User: A loop histidine with a tryptophan next door stands out in this site on a type II toxin-antitoxin system RatA family toxin. I have a 70-residue minibinder for it.

Target: MRSIRRQHRVPYTPEQMFDLVNNVDAYPDFLHWCRSSSVERISDTEVVATLKVGTGGIHRSFTTRNRLTRPDEITMELVAGPFDAFSGSWVFSAAADGGCTVELNLAFEVSAAPLEMLFASIFEEMVHTQVAAFVSRAHDIYASVPDD

Starting binder: MLTEEEEHLERLLKLFKKLKKFLGSLPKDDYEDRKEVKDMIEFVQYEIEELVDEYGDDENIFSIYYNFIA

Predicted structure:
Amino acid sequence: MRSIRRQHRVPYTPEQMFDLVNNVDAYPDFLHWCRSSSVERISDTEVVATLKVGTGGIHRSFTTRNRLTRPDEITMELVAGPFDAFSGSWVFSAAADGGCTVELNLAFEVSAAPLEMLFASIFEEMVHTQVAAFVSRAHDIYASVPDD
Amino acid sequence: MLTEEEEHLERLLKLFKKLKKFLGSLPKDDYEDRKEVKDMIEFVQYEIEELVDEYGDDENIFSIYYNFIA
């Protein structure tokens, strides 16, 4: 079982960061490892998201069922993909100064086959940079908004 | 002590070496697996180049990368 916990403090609200992360359709615009994305909306609190992972030619995809508790949390459970197990969450916590702490938690297993182990290492690197990429995207979108 | 970016570069370089070694161990006629591993190598190369381009003025980043490509 591999597990990853990443966190960043940002000067944007939990609502802003939740909406940014939940806008899965925009992922290919700023996540260079994300070749394409699709979203099936089941309800206001549940979506099924499919991501094609790849740059240069990695052609793996996985599908998660995401449960939404806006603006606090997005949970992710595996529906289909190259994992024996996969689960995760995004947590958005308000800070006293009006900002937000964004936390990503992931846990996953792959088969012991050598190629699958290498993919797991690639995926782990993609996840390690993911929170920083969302922070950078938030600056592009929200920092240009006039105050007051 | 290494910064987060220096640690990230070290991980990428280690993964690059591991991928190259694995590619060399694959049968020549395993076209599907060899293609996927070559694509993984390209991804790691891209990440290394992006990191070095962004932080290339960092003396420790430059040193780590230069020792790798020597």

How do they meet?

Expert: The structures are model-generated, and every binding effect is predicted from them rather than measured. Binder helices 1 and 2 lie against the target's helical stretch from P114 to T129. Helix 2 also reaches that histidine, H32, and the target's T55–R60 segment.

User: Binder L15 and L19, in helix 1, pack against target S121/I122 and L118 respectively, while D39 in helix 2 meets target G57 and I58. What happens to binding with L15→E, L19→R and D39→N?

Expert: Predicted binding gets much weaker. E15 only grazes target S121, although R19 and N39 gain backbone hydrogen bonds to target L118 and G57. Putting charges against a greasy surface probably costs more than those bonds return.

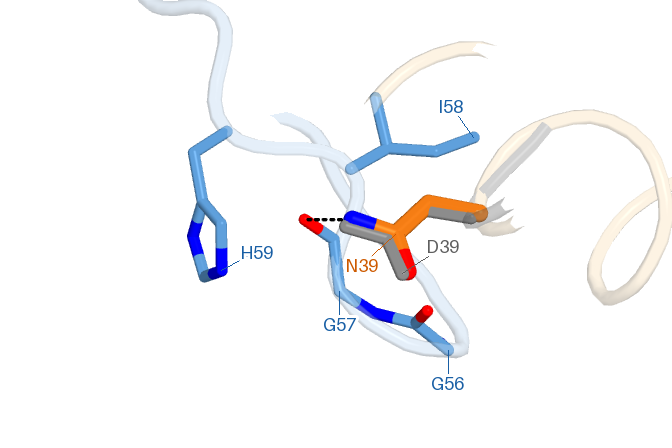
D39→N near target G56–H59, with the old side chain gray, the new one orange and target residues blue. Here and below, any dashes link polar atoms that lie close in one sampled model; the description keeps to bonds found in a majority of the models.

User: Binder L12 rests on target E125, and E36 forms a salt bridge with target R60. Following L12→V and E36→G, how does the candidate compare?

Expert: It is predicted to bind far worse. V12 still meets target E125, but glycine gives up the salt bridge and may loosen helix 2.

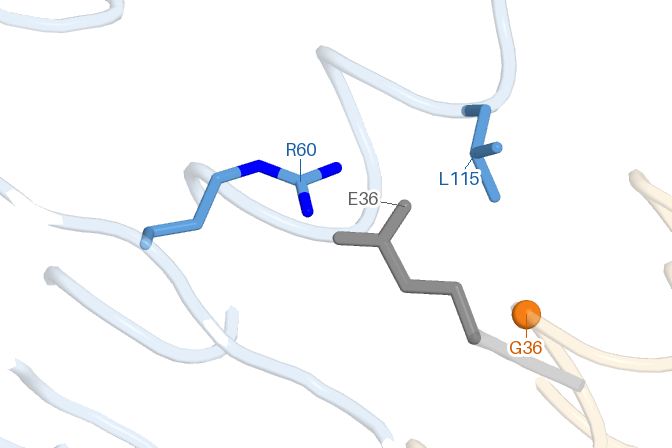
E36→G with target R60 and L115.

User: Would ordering L19→F, E36→I and V37→A give me a better binder? L19 touches target L118, E36 pairs with R60, and V37 brushes L115.

Expert: No, a much worse one is predicted. F19 spreads across target L118, S121 and I122, I36 meets L115, and A37 loses contact. The extra packing may not cover the missing salt bridge.

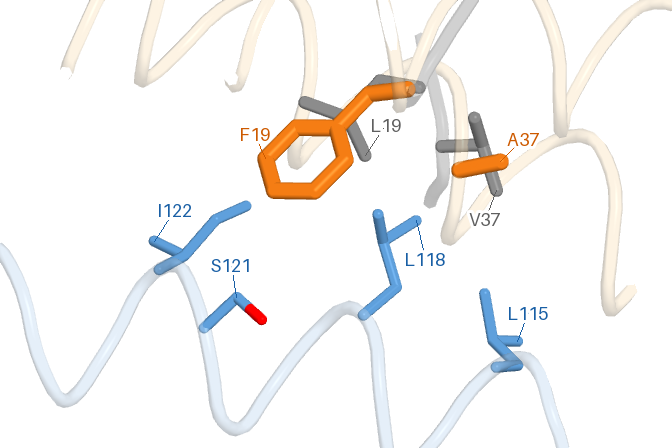
L19→F and V37→A with target L115, L118, S121 and I122.

User: Binder F22 lies on target P114 and L118, and D33 on L115. What's the outcome of F22→Y and D33→P?

Expert: No meaningful shift is predicted, so the starting binder remains the working design. Y22 keeps the ring's contacts and adds target L115, which P33 lets go, perhaps an even trade.

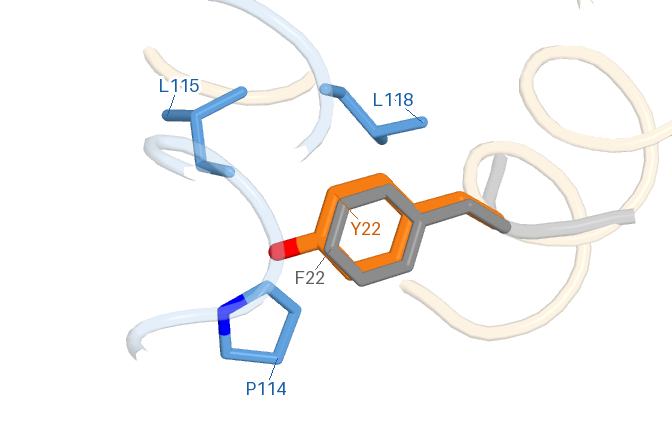
F22→Y with target P114, L115 and L118.

User: Binder F43 sits against target H32, I122 and M126; I61, in helix 3, has no steady contact. What happens with F43→Y and I61→L?

Expert: Predicted binding improves, and both mutations enter the working design. Y43 keeps those partners and adds target W33, while L61 stays off the interface. Tyrosine plausibly suits this partly polar, partly greasy spot, though the mutations aren't separated.

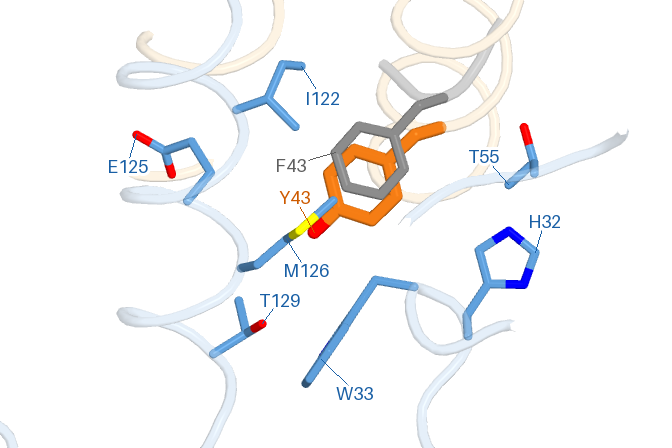
F43→Y with target H32, W33, T55, I122, E125, M126 and T129.

User: Binder E42 now hydrogen-bonds to target T55, and V44 grazes I122. Following E42→N and V44→A, how does the candidate compare?

Expert: It is predicted to bind comparably, and neither mutation is kept. N42 loses the hydrogen bond and A44 still skims target I122, suggesting both contacts are peripheral.

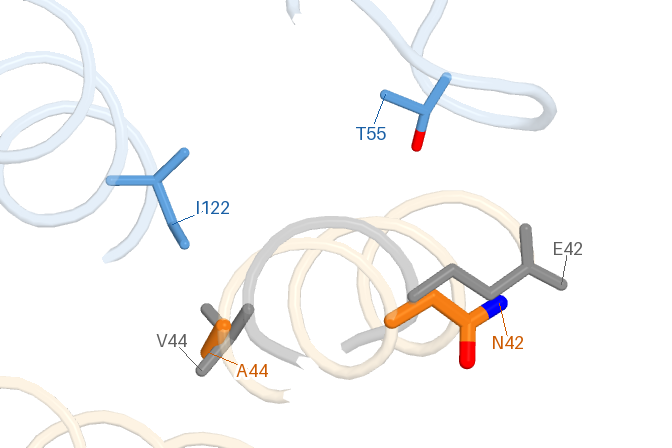
E42→N and V44→A with target T55 and I122.

User: Binder R11 forms a salt bridge with target E125, D39 has a backbone hydrogen bond to T55 and touches H59, and Y46 leans on H32. Would R11→K, D39→R and Y46→R give me a better binder?

Expert: No, a worse one, by prediction. R39 hydrogen-bonds to target G57 and H59, and R46 to T55. But K11 loses the salt bridge and the ring against target H32 is gone, which may outweigh those gains.

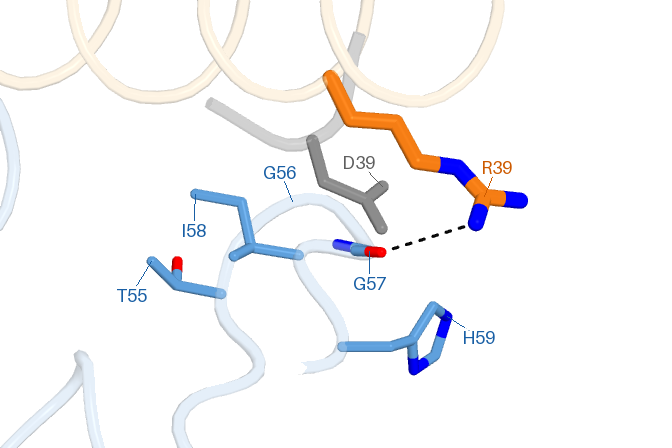
D39→R with target T55–H59.

User: Binder E4 pairs with target R6, and E36 with R60 while also touching H59. What's the outcome of E4→D and E36→T?

Expert: A predicted reduction. D4 keeps its charge but seems too short to reach, and T36 rests on target L115 instead. Losing both arginine pairings is the likely cost.

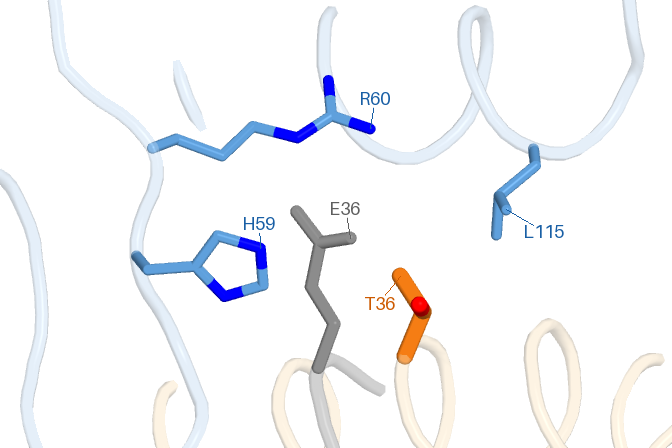
E36→T with target H59, R60 and L115.

User: What happens with L19→F and E42→Q? L19 touches target L118, and E42 hydrogen-bonds to T55.

Expert: Predicted binding weakens. F19 adds target I122 and Q42 loses its bond, while binder L15, F22 and D33 each shed a contact. Since losing that bond was tolerated earlier, I suspect the bulky ring disturbs its neighbors.

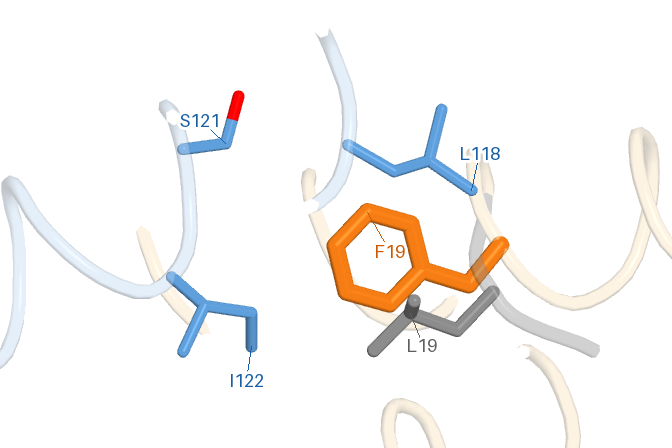
L19→F with target L118, S121 and I122.

User: Binder R11 and L12 both meet target E125, R11 through a salt bridge, and V37 brushes L115. Following R11→M, L12→F and V37→P, how does the candidate compare?

Expert: It is predicted to bind far worse, with no reliable placement on the target, so new contacts can't be read. Methionine cannot form the salt bridge, and proline may distort helix 2.

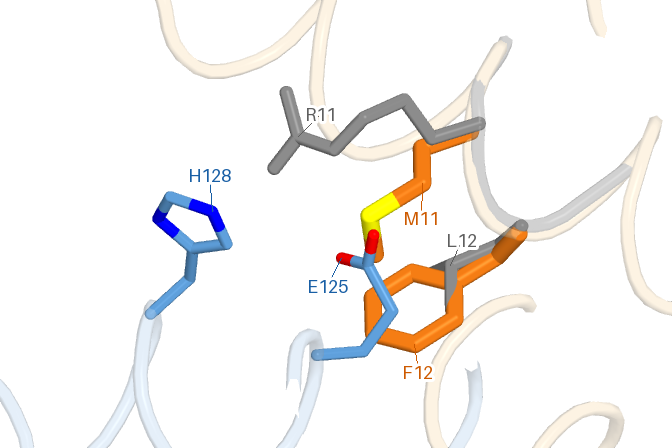
R11→M and L12→F with target E125 and H128, the variant overlaid on the earlier design's pose.

User: Binder L13 has no steady contact, while D39 meets target T55 and H59. Would L13→T and D39→G give me a better binder?

Expert: Yes, a better one is predicted, and both join the working design. T13 stays off the interface, G39 lightly touches target T55, G57 and I58, and binder K35 now reaches G57. Removing the side chain may let the target's loop settle closer, but T13 could contribute too.

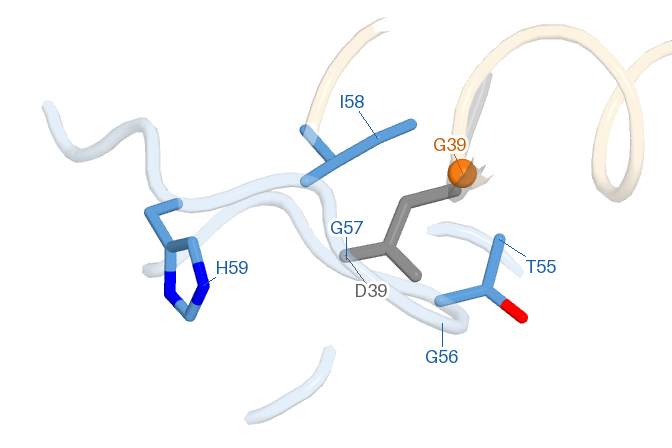
D39→G with target T55–H59.

User: Binder E36 pairs with target R60, and Y46 leans on H32. What's the outcome of E36→R and Y46→F?

Expert: Predicted binding drops. F46 keeps the histidine contact, but R36 puts a positive charge close to target R60, probably turning attraction into repulsion.

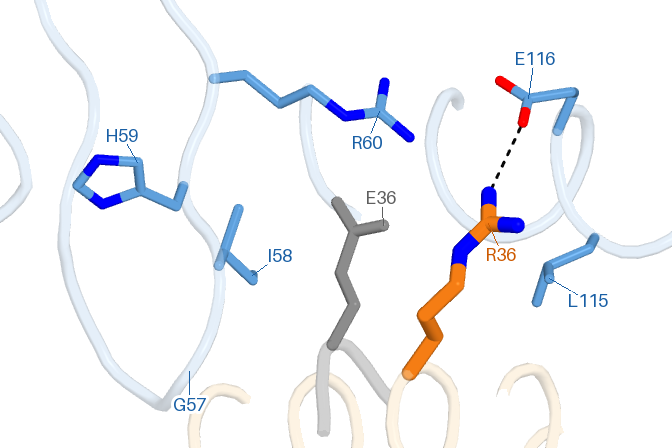
E36→R with target G57–R60, L115 and E116.

User: Binder L19 touches target L118, and V44 grazes I122. What happens with L19→V and V44→W?

Expert: Predicted binding gets much weaker, and the model finds no dependable pose. Tryptophan may be too large for position 44, and valine favors helices less than leucine, but there are no contacts to test either idea.

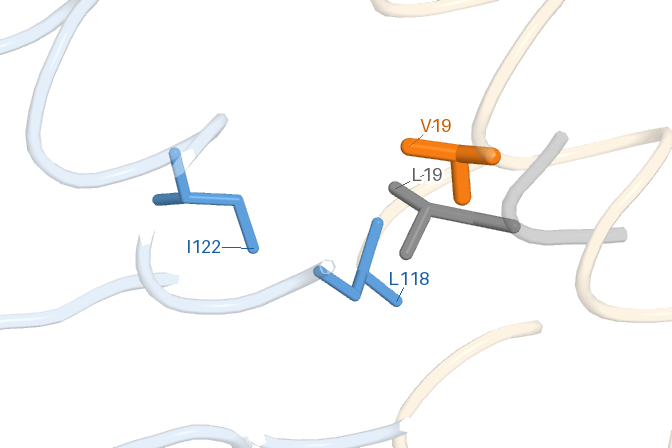
L19→V with target L118 and I122.

User: Binder V37 and E42 only skim target L115 and G56 respectively. Following V37→T and E42→A, how does the candidate compare?

Expert: Predicted binding is comparable, so the working design stands. T37, similar in shape to valine, still brushes target L115, and A42 gives up a contact that was already marginal.

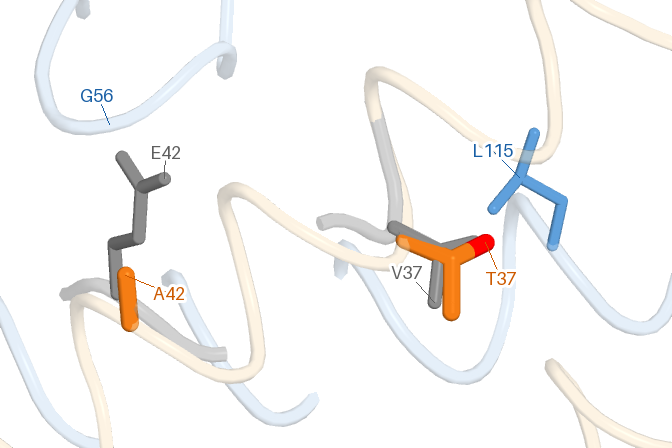
V37→T and E42→A with target G56 and L115.

User: Binder H8 hydrogen-bonds to target E125 and touches H128, L19 meets L118, and F62 in helix 3 has no steady contact. Would H8→Q, L19→A and F62→I give me a better binder?

Expert: Yes, the prediction is better, and all three are carried forward. Q8 only grazes target E125 and T129, and I62 stays away. A19 still touches target L118, now joined by binder V37. A small, helix-friendly alanine may allow a closer fit, but the contacts don't settle which mutation helps.

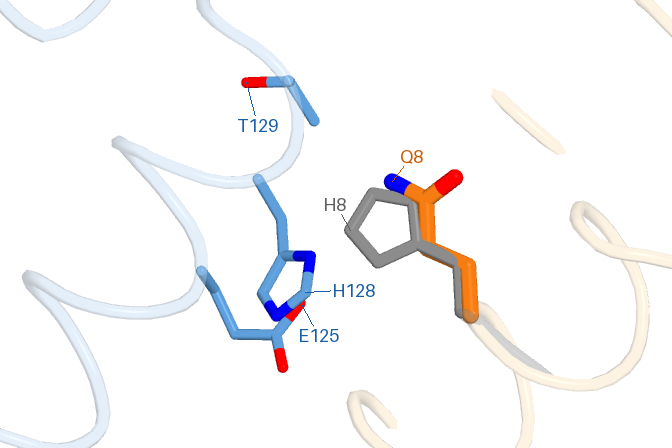
H8→Q with target E125, H128 and T129.

User: Binder V37 now rests on target L118, and Y43 on H32, I122 and M126. What's the outcome of V37→A and Y43→K?

Expert: A large predicted reduction. A37 loses contact, K43 touches only target G56, and binder M40 slips off F119. Stripping nonpolar packing from two places on helix 2 probably undermines the interface's center.

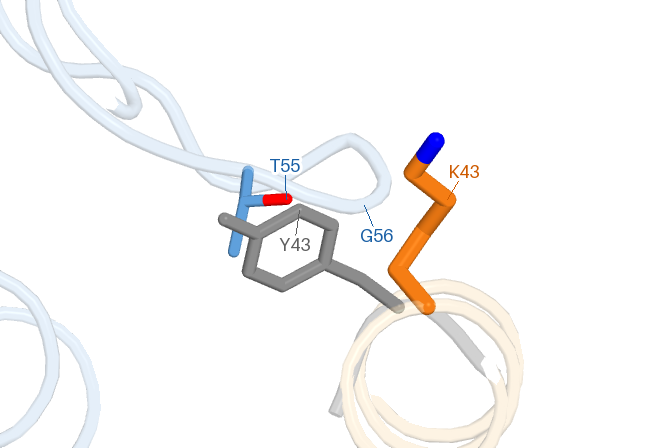
Y43→K with target T55 and G56, the old binder overlaid on the new pose.

User: What happens with E36→W and Y43→I? E36 pairs with target R60, and Y43 meets H32, I122 and M126.

Expert: Predicted binding weakens. W36 covers target I58, R60, L115 and F119, while I43 meets H32, W33, T55 and M126 but misses I122. Broader contact apparently doesn't replace the salt bridge and the ring at 43.

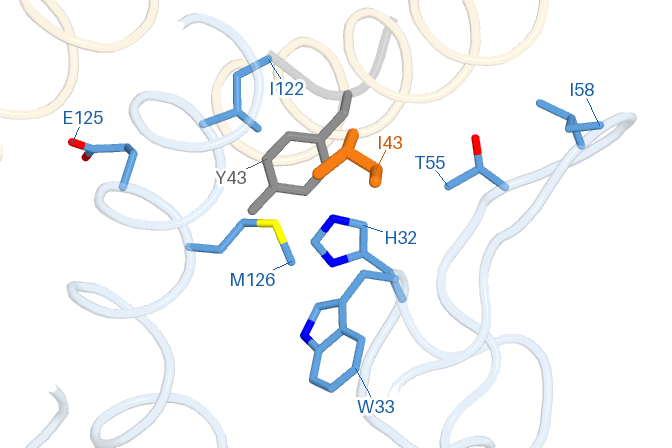
Y43→I with target H32, W33, T55, I58, I122, E125 and M126.

User: Binder L15 lies on target S121 and I122, and E36 pairs with R60. Following L15→V and E36→R, how does the candidate compare?

Expert: It is predicted to bind far worse. V15 keeps both partners, but R36 again faces a like charge. The drop exceeds that of the earlier R36 candidate, so valine may add a cost, though the other residues differ too.

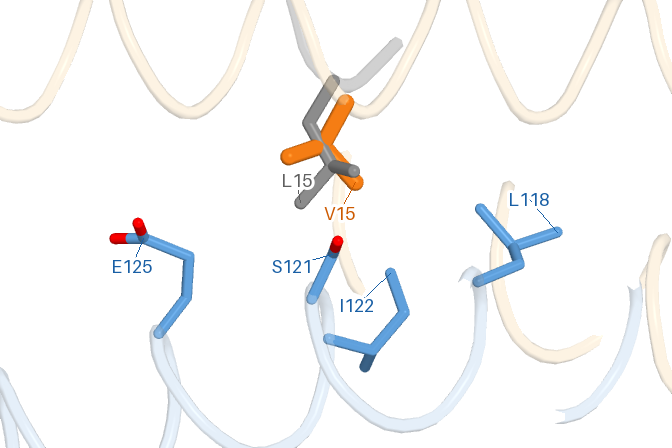
L15→V with target L118, S121, I122 and E125.

User: Which design comes out best overall?

Expert: The one carrying H8→Q, L13→T, L19→A, D39→G, F43→Y, I61→L and F62→I. Its predicted binding is far better than the starting binder's, and its interface is modelled with confidence.

Final binder: MLTEEEEQLERLTKLFKKAKKFLGSLPKDDYEDRKEVKGMIEYVQYEIEELVDEYGDDENLISIYYNFIA

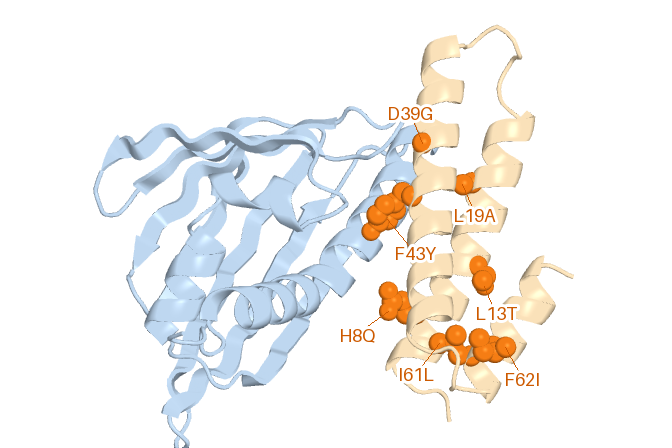
The final complex, target pale blue and binder pale orange, with side chains that differ from the start as orange spheres.

User: So what does this target want from a binder?

Expert: The predictions favor a nonpolar center flanked by matched charges. Binder L15, A19, F22, V37 and M40 cover the target's greasy surface around L115, L118, F119 and I122. An aromatic ring at 43, tyrosine in the best design, meets target H32, I122 and M126, with Y46 also against H32. Binder E36, E4 and R11 pair with target R60, R6 and E125 respectively. Every candidate replacing E36 is predicted to be worse, though each carries other mutations too.

The predictions also favor alanine at 19 and glycine at 39, neither tested alone, while position 42 looks tolerant. They argue against charges at 15, 19 or 43, a positive residue facing target R60, bulk at 19 or 44, and proline at 37.